Q: The target is a zinc finger DksA/TraR C4-type domain-containing protein from the Patescibacteria group, and the binder is a nanobody. What are we starting from?
Target sequence: MNDYTKYKKALDTEFENLGKELSKLGIQNIEDPSSWDVKNPEMDIMGADENEVADRSEEIQIDSIILNELTVRYNNVVRALRKLKDGTYGMCEIDGKPIEEDRLQANPSARTCMEHVEQEQV
Starting nanobody: QVQLQESGGGLVQAGGSLRLSCAASGNDSIFYLSGWYRQAPGKEREFVASISYFGNTNYADSVKGRFTISRDNAKNTVYLQMNSLKPEDTAVYYCAVDDLLSSDENGYARYWGQGTQVTVSS

A: Both chains are numbered straight through from their first residue, so nanobody positions follow no antibody scheme. All structures and binding verdicts here come from computed models; nobody has measured them at the bench.

Q: Where does the nanobody sit?

A: It covers a helical face of the target plus the loop beside it. The helices offer greasy and aromatic side chains (F15, Y74, V78, L81) alongside charged ones (E16, R82, K85). The loop offers I30 and P33 next to acidic E31 and D32. In the starting model, the nanobody's F54 lies against target F15, G19, W36 and Y74, its L33 covers Q28, I30 and P33, and its D99 forms a salt bridge with K85.

Q: Round 1 makes three swaps: L to M at position 33, F to M at 54, and R to Y at 110. L33 and F54 have the contacts just described, and R110 hydrogen-bonds to the backbone of target I30. What happens?

A: Predicted binding is far weaker, so the start remains the running best. The model no longer settles on a placement, leaving no new contacts to read. Losing the aromatic ring at 54 may matter, since that ring sits among target aromatics, but three swaps together can't be separated.

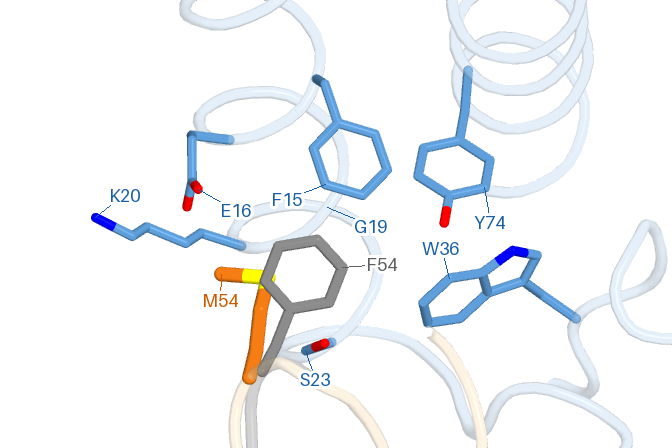
F to M at position 54, with the old side chain in gray, the new one in orange and target residues including F15, W36 and Y74 in blue, laid onto the earlier design's pose. These views use one predicted model apiece and draw its polar contacts as dashes; some don't hold up in repeat predictions, and the text doesn't count them.

Q: Round 2 tries L to V at 33, S to I at 50 and L to R at 101. L33 covers Q28, I30 and P33; S50 rests on I30; L101 lies against target L81 and R82. How does the trio do?

A: It scores far below the running best, which stays unchanged. Again the model finds no reliable placement. One plausible factor is charge: R101 would bring a positive group close to the target's own R82 and K85. The other two swaps could share the blame.

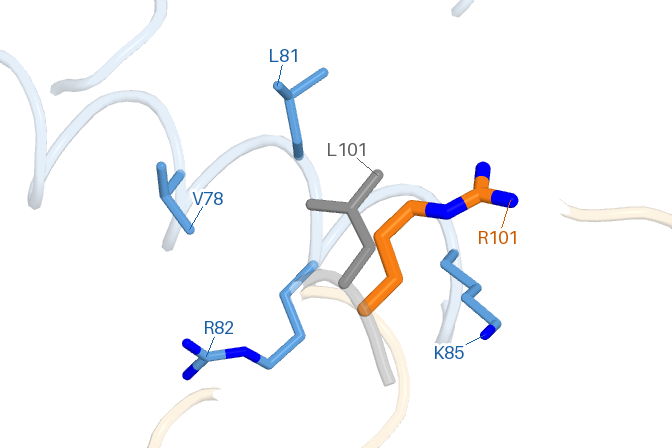
L to R at position 101, shown with target V78, L81, R82 and K85.

Q: Round 3 is a single swap, L to R at 100. L100 sits on target P33, and its backbone hydrogen-bonds to R82. What does arginine do there?

A: Computed binding goes down, and the swap is dropped. The backbone bond to R82 survives, but the packing on P33 disappears. The likely reason is that a charged side chain replaces a greasy one on a greasy patch.

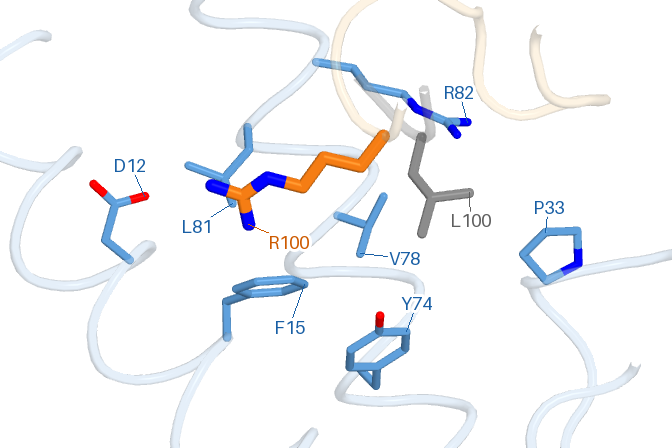
L to R at position 100, shown with target residues including F15, P33, V78 and R82.

Q: Round 4 changes Y to R at 32. Y32 only grazes target Q28. Does it matter?

A: Yes, the swap is predicted to impair binding, and the running best stands. R32 has no lasting contact with the target. So little contact was there to lose that the contacts hardly explain the drop.

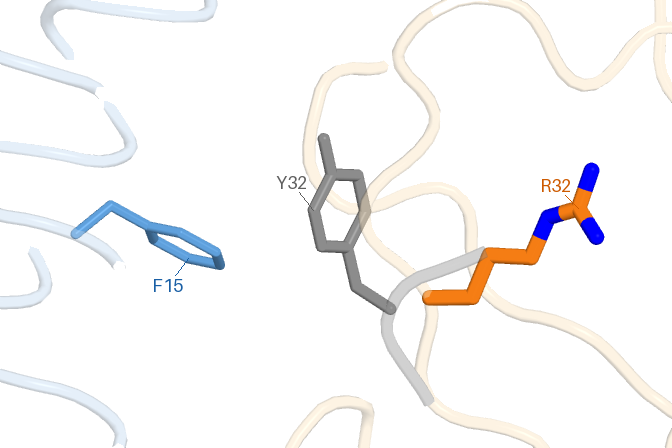
Y to R at position 32, shown with target F15.

Q: Round 5 combines D to H at 98, S to G at 103 and E to S at 105. D98 lightly touches I30 and P33, S103 lightly touches R82, and E105 touches nothing. What is the verdict?

A: Predicted affinity increases, and all three swaps are carried forward in a new running best. H98 now hydrogen-bonds to the backbone of I30 and packs on P33, while L100 gives up its own packing on P33. Positions 103 and 105 look much as before. The new contacts at 98 are a reasonable explanation, though no round separates the three.

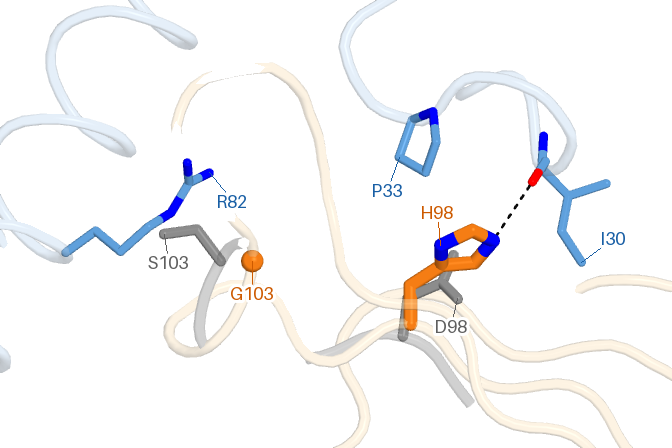
D to H at position 98 and S to G at 103, shown with target I30, P33 and R82.

Q: Round 6 puts Y in place of N at 56 and Q in place of the new S at 105. N56 makes faint contact with S23, G26, I27 and K39, and S105 makes none. Is there more to gain here?

A: Not by this route: the pair scores far below the running best, so both swaps are discarded. Yet Y56 packs on S23, Q105 grazes R79 and R82, and H98 gains packing on I30. The contacts don't explain so large a fall.

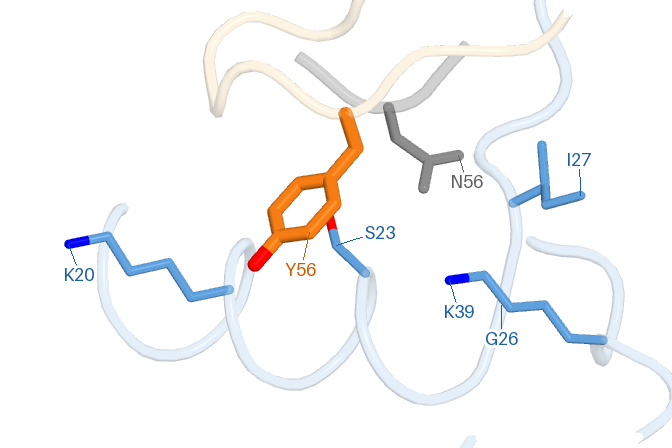
N to Y at position 56, shown with target residues including S23, G26, I27 and K39.

Q: Round 7 swaps S to Y at 50 and F to L at 54. S50 packs on I30, and F54 lies against F15, G19 and Y74. Does the site accept them?

A: Predicted binding is much weaker, and the running best holds. The model offers no dependable pose. Leucine keeps position 54 greasy but removes its ring, and tyrosine is far bulkier than serine at 50. Either could be the cause.

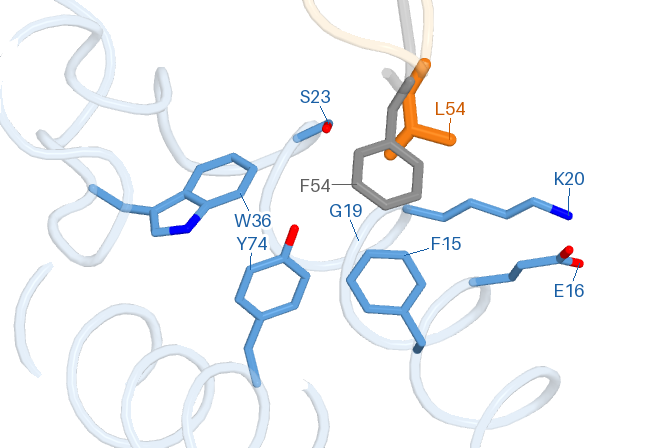
F to L at position 54, shown with target residues including F15, G19, W36 and Y74.

Q: Round 8 tests L to F at 33 alone. L33 covers Q28, I30 and P33. How does phenylalanine compare?

A: It scores below the running best and is set aside. F33 keeps all three contacts and adds N29. Elsewhere, N56 gains a hydrogen bond to S23 while N58 loses its packing on I27. That balance doesn't account for the result.

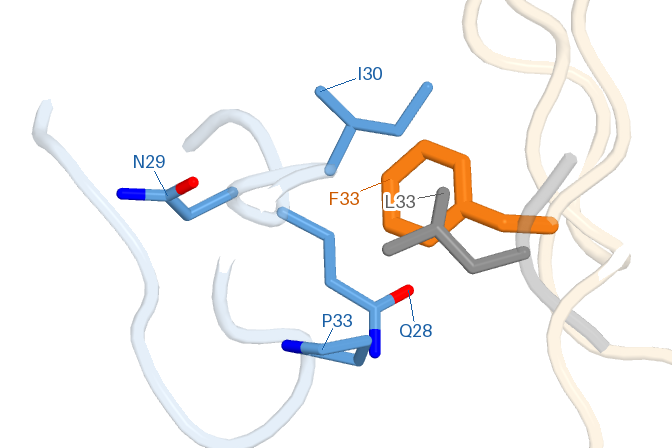
L to F at position 33, shown with target Q28, N29, I30 and P33.

Q: Round 9 swaps S to M at 34 and A to T at 109. S34 barely reaches I30, and A109 touches nothing on the target. Can such positions count?

A: Here they seem to: computed binding goes up, and both swaps join the running best. Neither new residue contacts the target steadily, but the whole pose shifts. The nanobody's I30 now packs on F15, and its Y32 packs on P33 and hydrogen-bonds to the backbone of target I30. In exchange, Y32 leaves F15, and L33 leaves Q28 and P33. Any benefit is probably indirect, through the new pose.

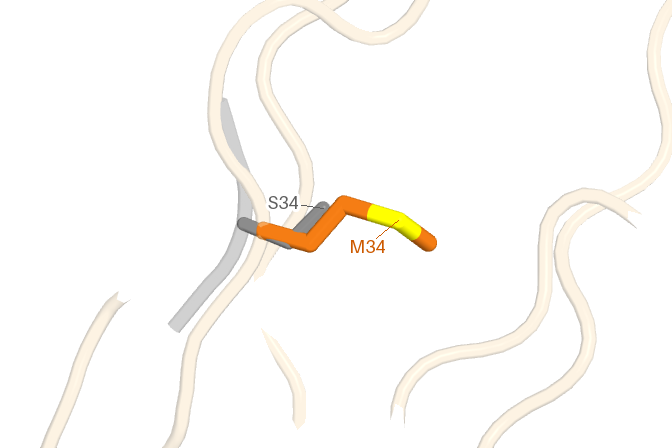
S to M at position 34, with the old binder laid onto the new pose and no target residue close enough to be drawn.

Q: Round 10 brings D to E at 28 and L to I at 101. D28 packs on target K8, and L101 packs on L81 and R82. Both swaps are conservative, so what changes?

A: Enough to weaken predicted binding, and neither swap is kept. E28 only brushes K8 and K85. I101 packs on R82 and K85 but leaves L81. Y108 gains contact with E31, but the salt bridge from D99 to K85 is gone, which is a likely cost.

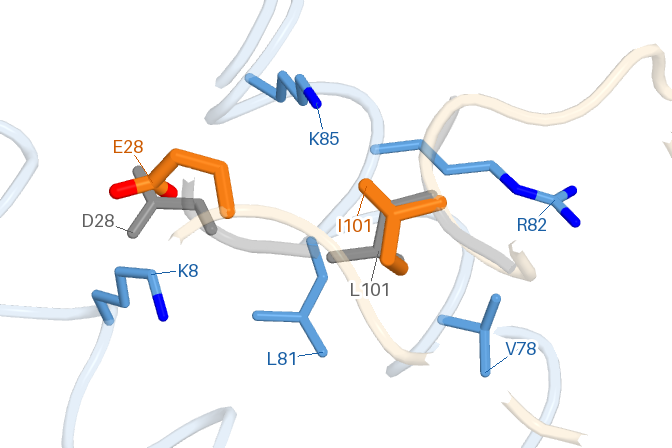
L to I at position 101 and D to E at 28, shown with target residues including K8, L81, R82 and K85.

Q: Round 11 swaps S to T at 52 and N to G at 106. S52 has no steady contact, and N106 just touches P33. Any effect?

A: Essentially none. Predicted affinity is level with the running best, which is left as it was. T52 grazes Q28, and G106 grazes D32 and R82. Faint contacts give way to other faint contacts, which fits the flat result.

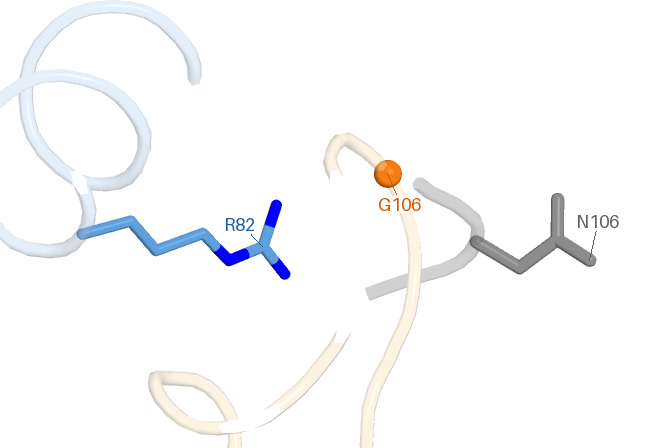
N to G at position 106, shown with target R82.

Q: Round 12 returns to L to F at 33, now in the shifted pose, where L33 packs only on I30. Does the context alter the answer?

A: It does: this time the swap is predicted to improve binding, and F33 enters the running best. F33 still packs on I30, while neighboring Y32 adds packing on Q28 and I30, and F54 adds E16. S102 loses a hydrogen bond to K85. The larger aromatic side chain probably suits this pose better than the earlier one.

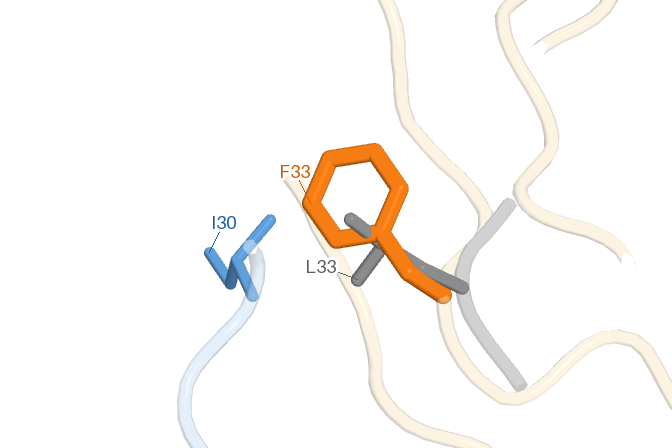
L to F at position 33, shown with target I30.

Q: Round 13 combines Y to R at 32, F to L at 54 and S to T at 102. Y32 now packs on Q28, I30 and P33 and hydrogen-bonds to the backbone of I30. F54 touches F15, E16, G19, K20, W36 and Y74, and S102 barely meets K85. What becomes of them?

A: The trio falls far below the running best in predicted binding and goes no further. No trustworthy pose emerges. Two aromatic rings are lost from well-packed spots, a likely source of trouble, though the shares can't be divided.

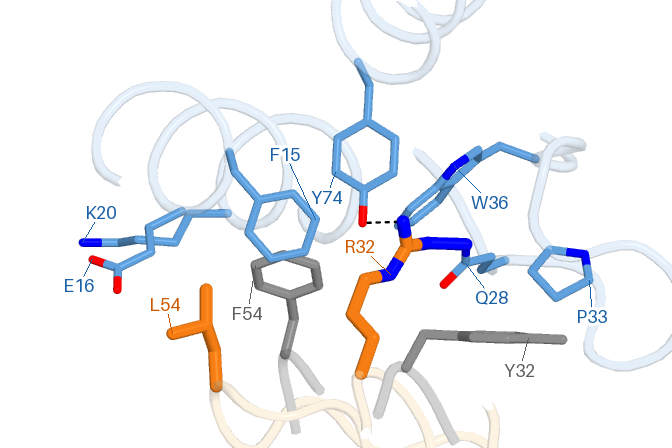
F to L at position 54 and Y to R at 32, shown with target residues including F15, Q28, P33, W36 and Y74.

Q: Round 14 is gentler at 32, Y to F, paired with R to L at 110. Y32 has the contacts just listed, and R110 forms a salt bridge with target E31. Are those polar links needed?

A: Apparently not: computed binding stays about the same, and the running best is unchanged. F32 keeps the packing on Q28, I30 and P33 without the hydrogen bond, and L110 touches nothing steadily. F33 gains Q28, N106 gains target S34, and the backbone of G103 bonds to R82, while D28 loses K85. The retained ring at 32 may help hold things level.

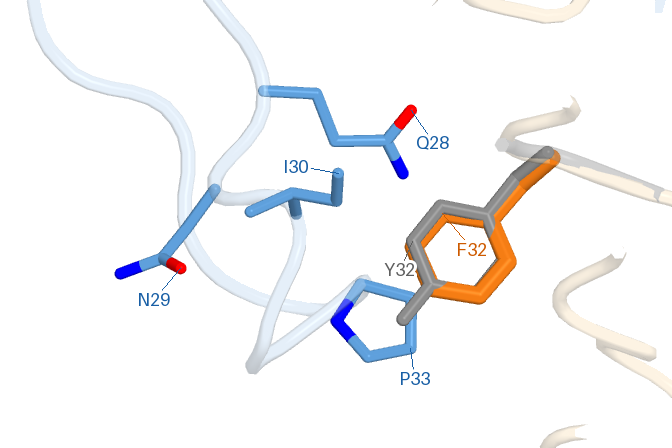
Y to F at position 32, shown with target Q28, N29, I30 and P33.

Q: Round 15 swaps H to Y at 98. H98 packs on I30 and hydrogen-bonds to its backbone. Is histidine special?

A: The predictions show no clear preference; the two score alike, and H98 stays. Y98 keeps the packing but not the hydrogen bond. Y108 and R110 lose their polar links to E31, D28 loses K85, and F33 gains Q28. Both side chains are aromatic, which may be why they are interchangeable here.

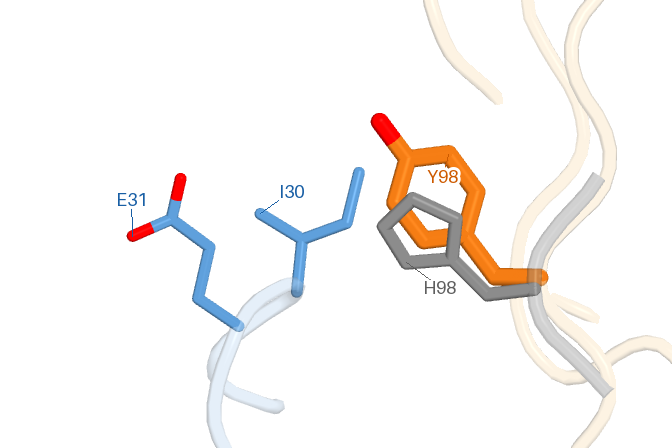
H to Y at position 98, shown with target I30 and E31.

Q: Round 16 pairs Y to R at 32 with L to M at 101. Y32 packs on Q28, I30 and P33 and bonds to the backbone of I30; L101 packs on L81 and R82. What do they do together?

A: Predicted binding is far weaker, so neither is adopted. The model has no firm pose to interpret. Methionine is still greasy, so the arginine looks the likelier problem, but this round can't prove it.

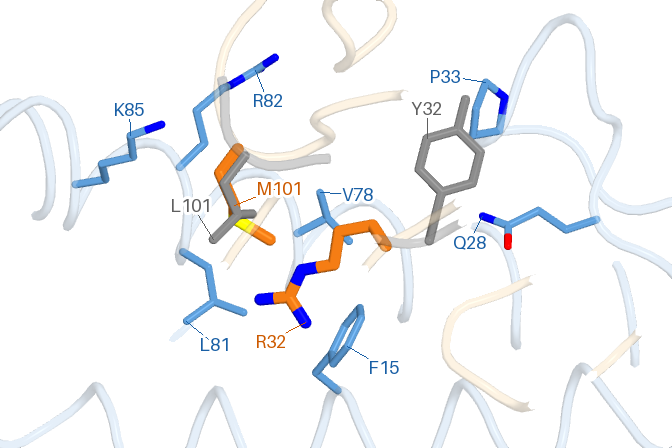
L to M at position 101 and Y to R at 32, shown with target residues including Q28, P33, L81, R82 and K85.

Q: Round 17 keeps Y to R at 32 but pairs it with S to T at 102. Y32 has the same contacts, and S102 only brushes K85. Does this clarify anything?

A: Somewhat. The pair scores far below the running best and is rejected, but the contacts can be read. R32 has no steady hold on the target, while T102 brushes K85 just as serine did. F31 gains F15 and L81, and F33 gains Q28, but Y53 loses F15 and E16, and D28 loses K85. Losing the aromatic ring at 32 is the likelier cause.

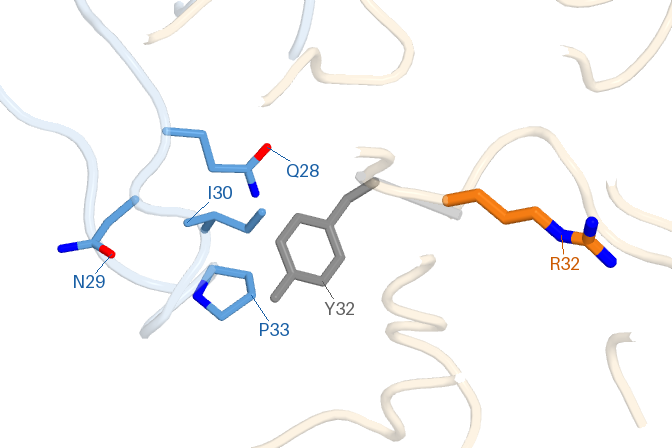
Y to R at position 32, shown with target Q28, N29, I30 and P33.

Q: Round 18 swaps N to Q at 56, where N56 faintly touches I27. Does a longer polar side chain help?

A: Predicted affinity doesn't move, so N56 stays. Q56 packs on S23 and hydrogen-bonds to the backbone of S23 and G26, while D28 loses its packing on K85. The gain and the loss may offset each other.

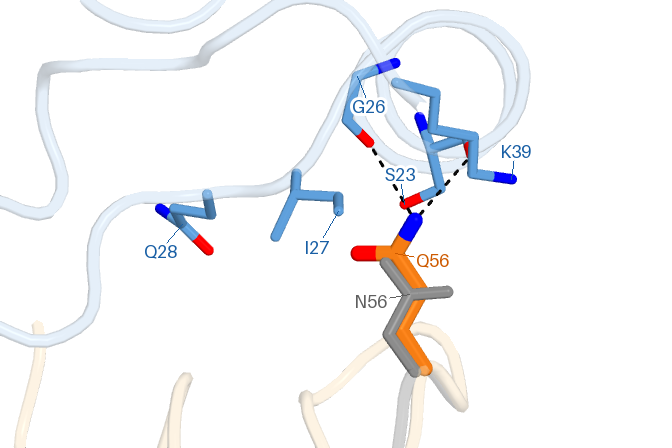
N to Q at position 56, shown with target residues including S23, G26, I27 and Q28.

Q: Which design comes out on top?

A: The one from round 12, carrying F33, M34, H98, G103, S105 and T109. It is predicted to bind far more strongly than the start, in a confidently modelled pose.
Best design: QVQLQESGGGLVQAGGSLRLSCAASGNDSIFYFMGWYRQAPGKEREFVASISYFGNTNYADSVKGRFTISRDNAKNTVYLQMNSLKPEDTAVYYCAVHDLLSGDSNGYTRYWGQGTQVTVSS

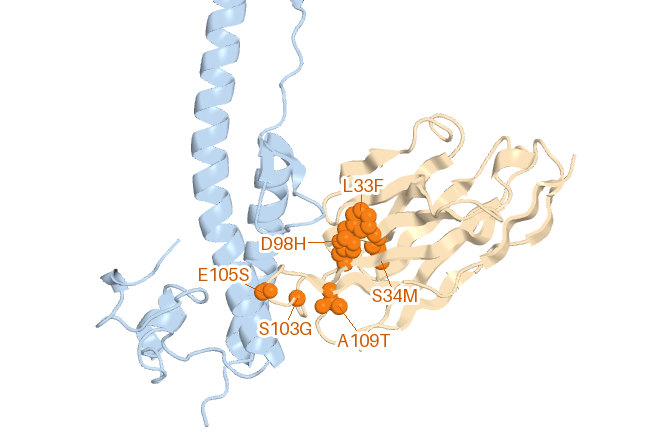
The whole final complex, with the target in pale blue, the binder in pale orange and the side chains that differ from the start as orange spheres.

Q: So what does this target want from a binder?

A: The predictions favor aromatic side chains on the binder where they meet the target's greasy surface. F54 sits among F15, W36 and Y74, and every round that replaces it with M or L falls badly, though always alongside other swaps. Position 32 wants a ring: F appears to serve as well as Y, while R is worse alone and in every combination. Position 33 favors F, but only in the shifted pose. At 98, H and Y score alike.

Positions 100 and 101 favor leucine, which packs near P33, L81 and R82. Arginine at 100 hurts on its own, and arginine at 101 is suspect beside R82 and K85. Keeping D99 paired with K85 looks sensible, though no round swaps it directly. The polar links to E31 from Y108 and R110 seem expendable, since binding holds level without them. At 56, N and Q are equivalent, while Y fares badly in a pair.

The advice, then, is to keep rings over the greasy patches, keep positive charge away from 32 and 100, and retest a rejected swap when the pose changes, as position 33 shows. More contacts alone don't guarantee a better prediction.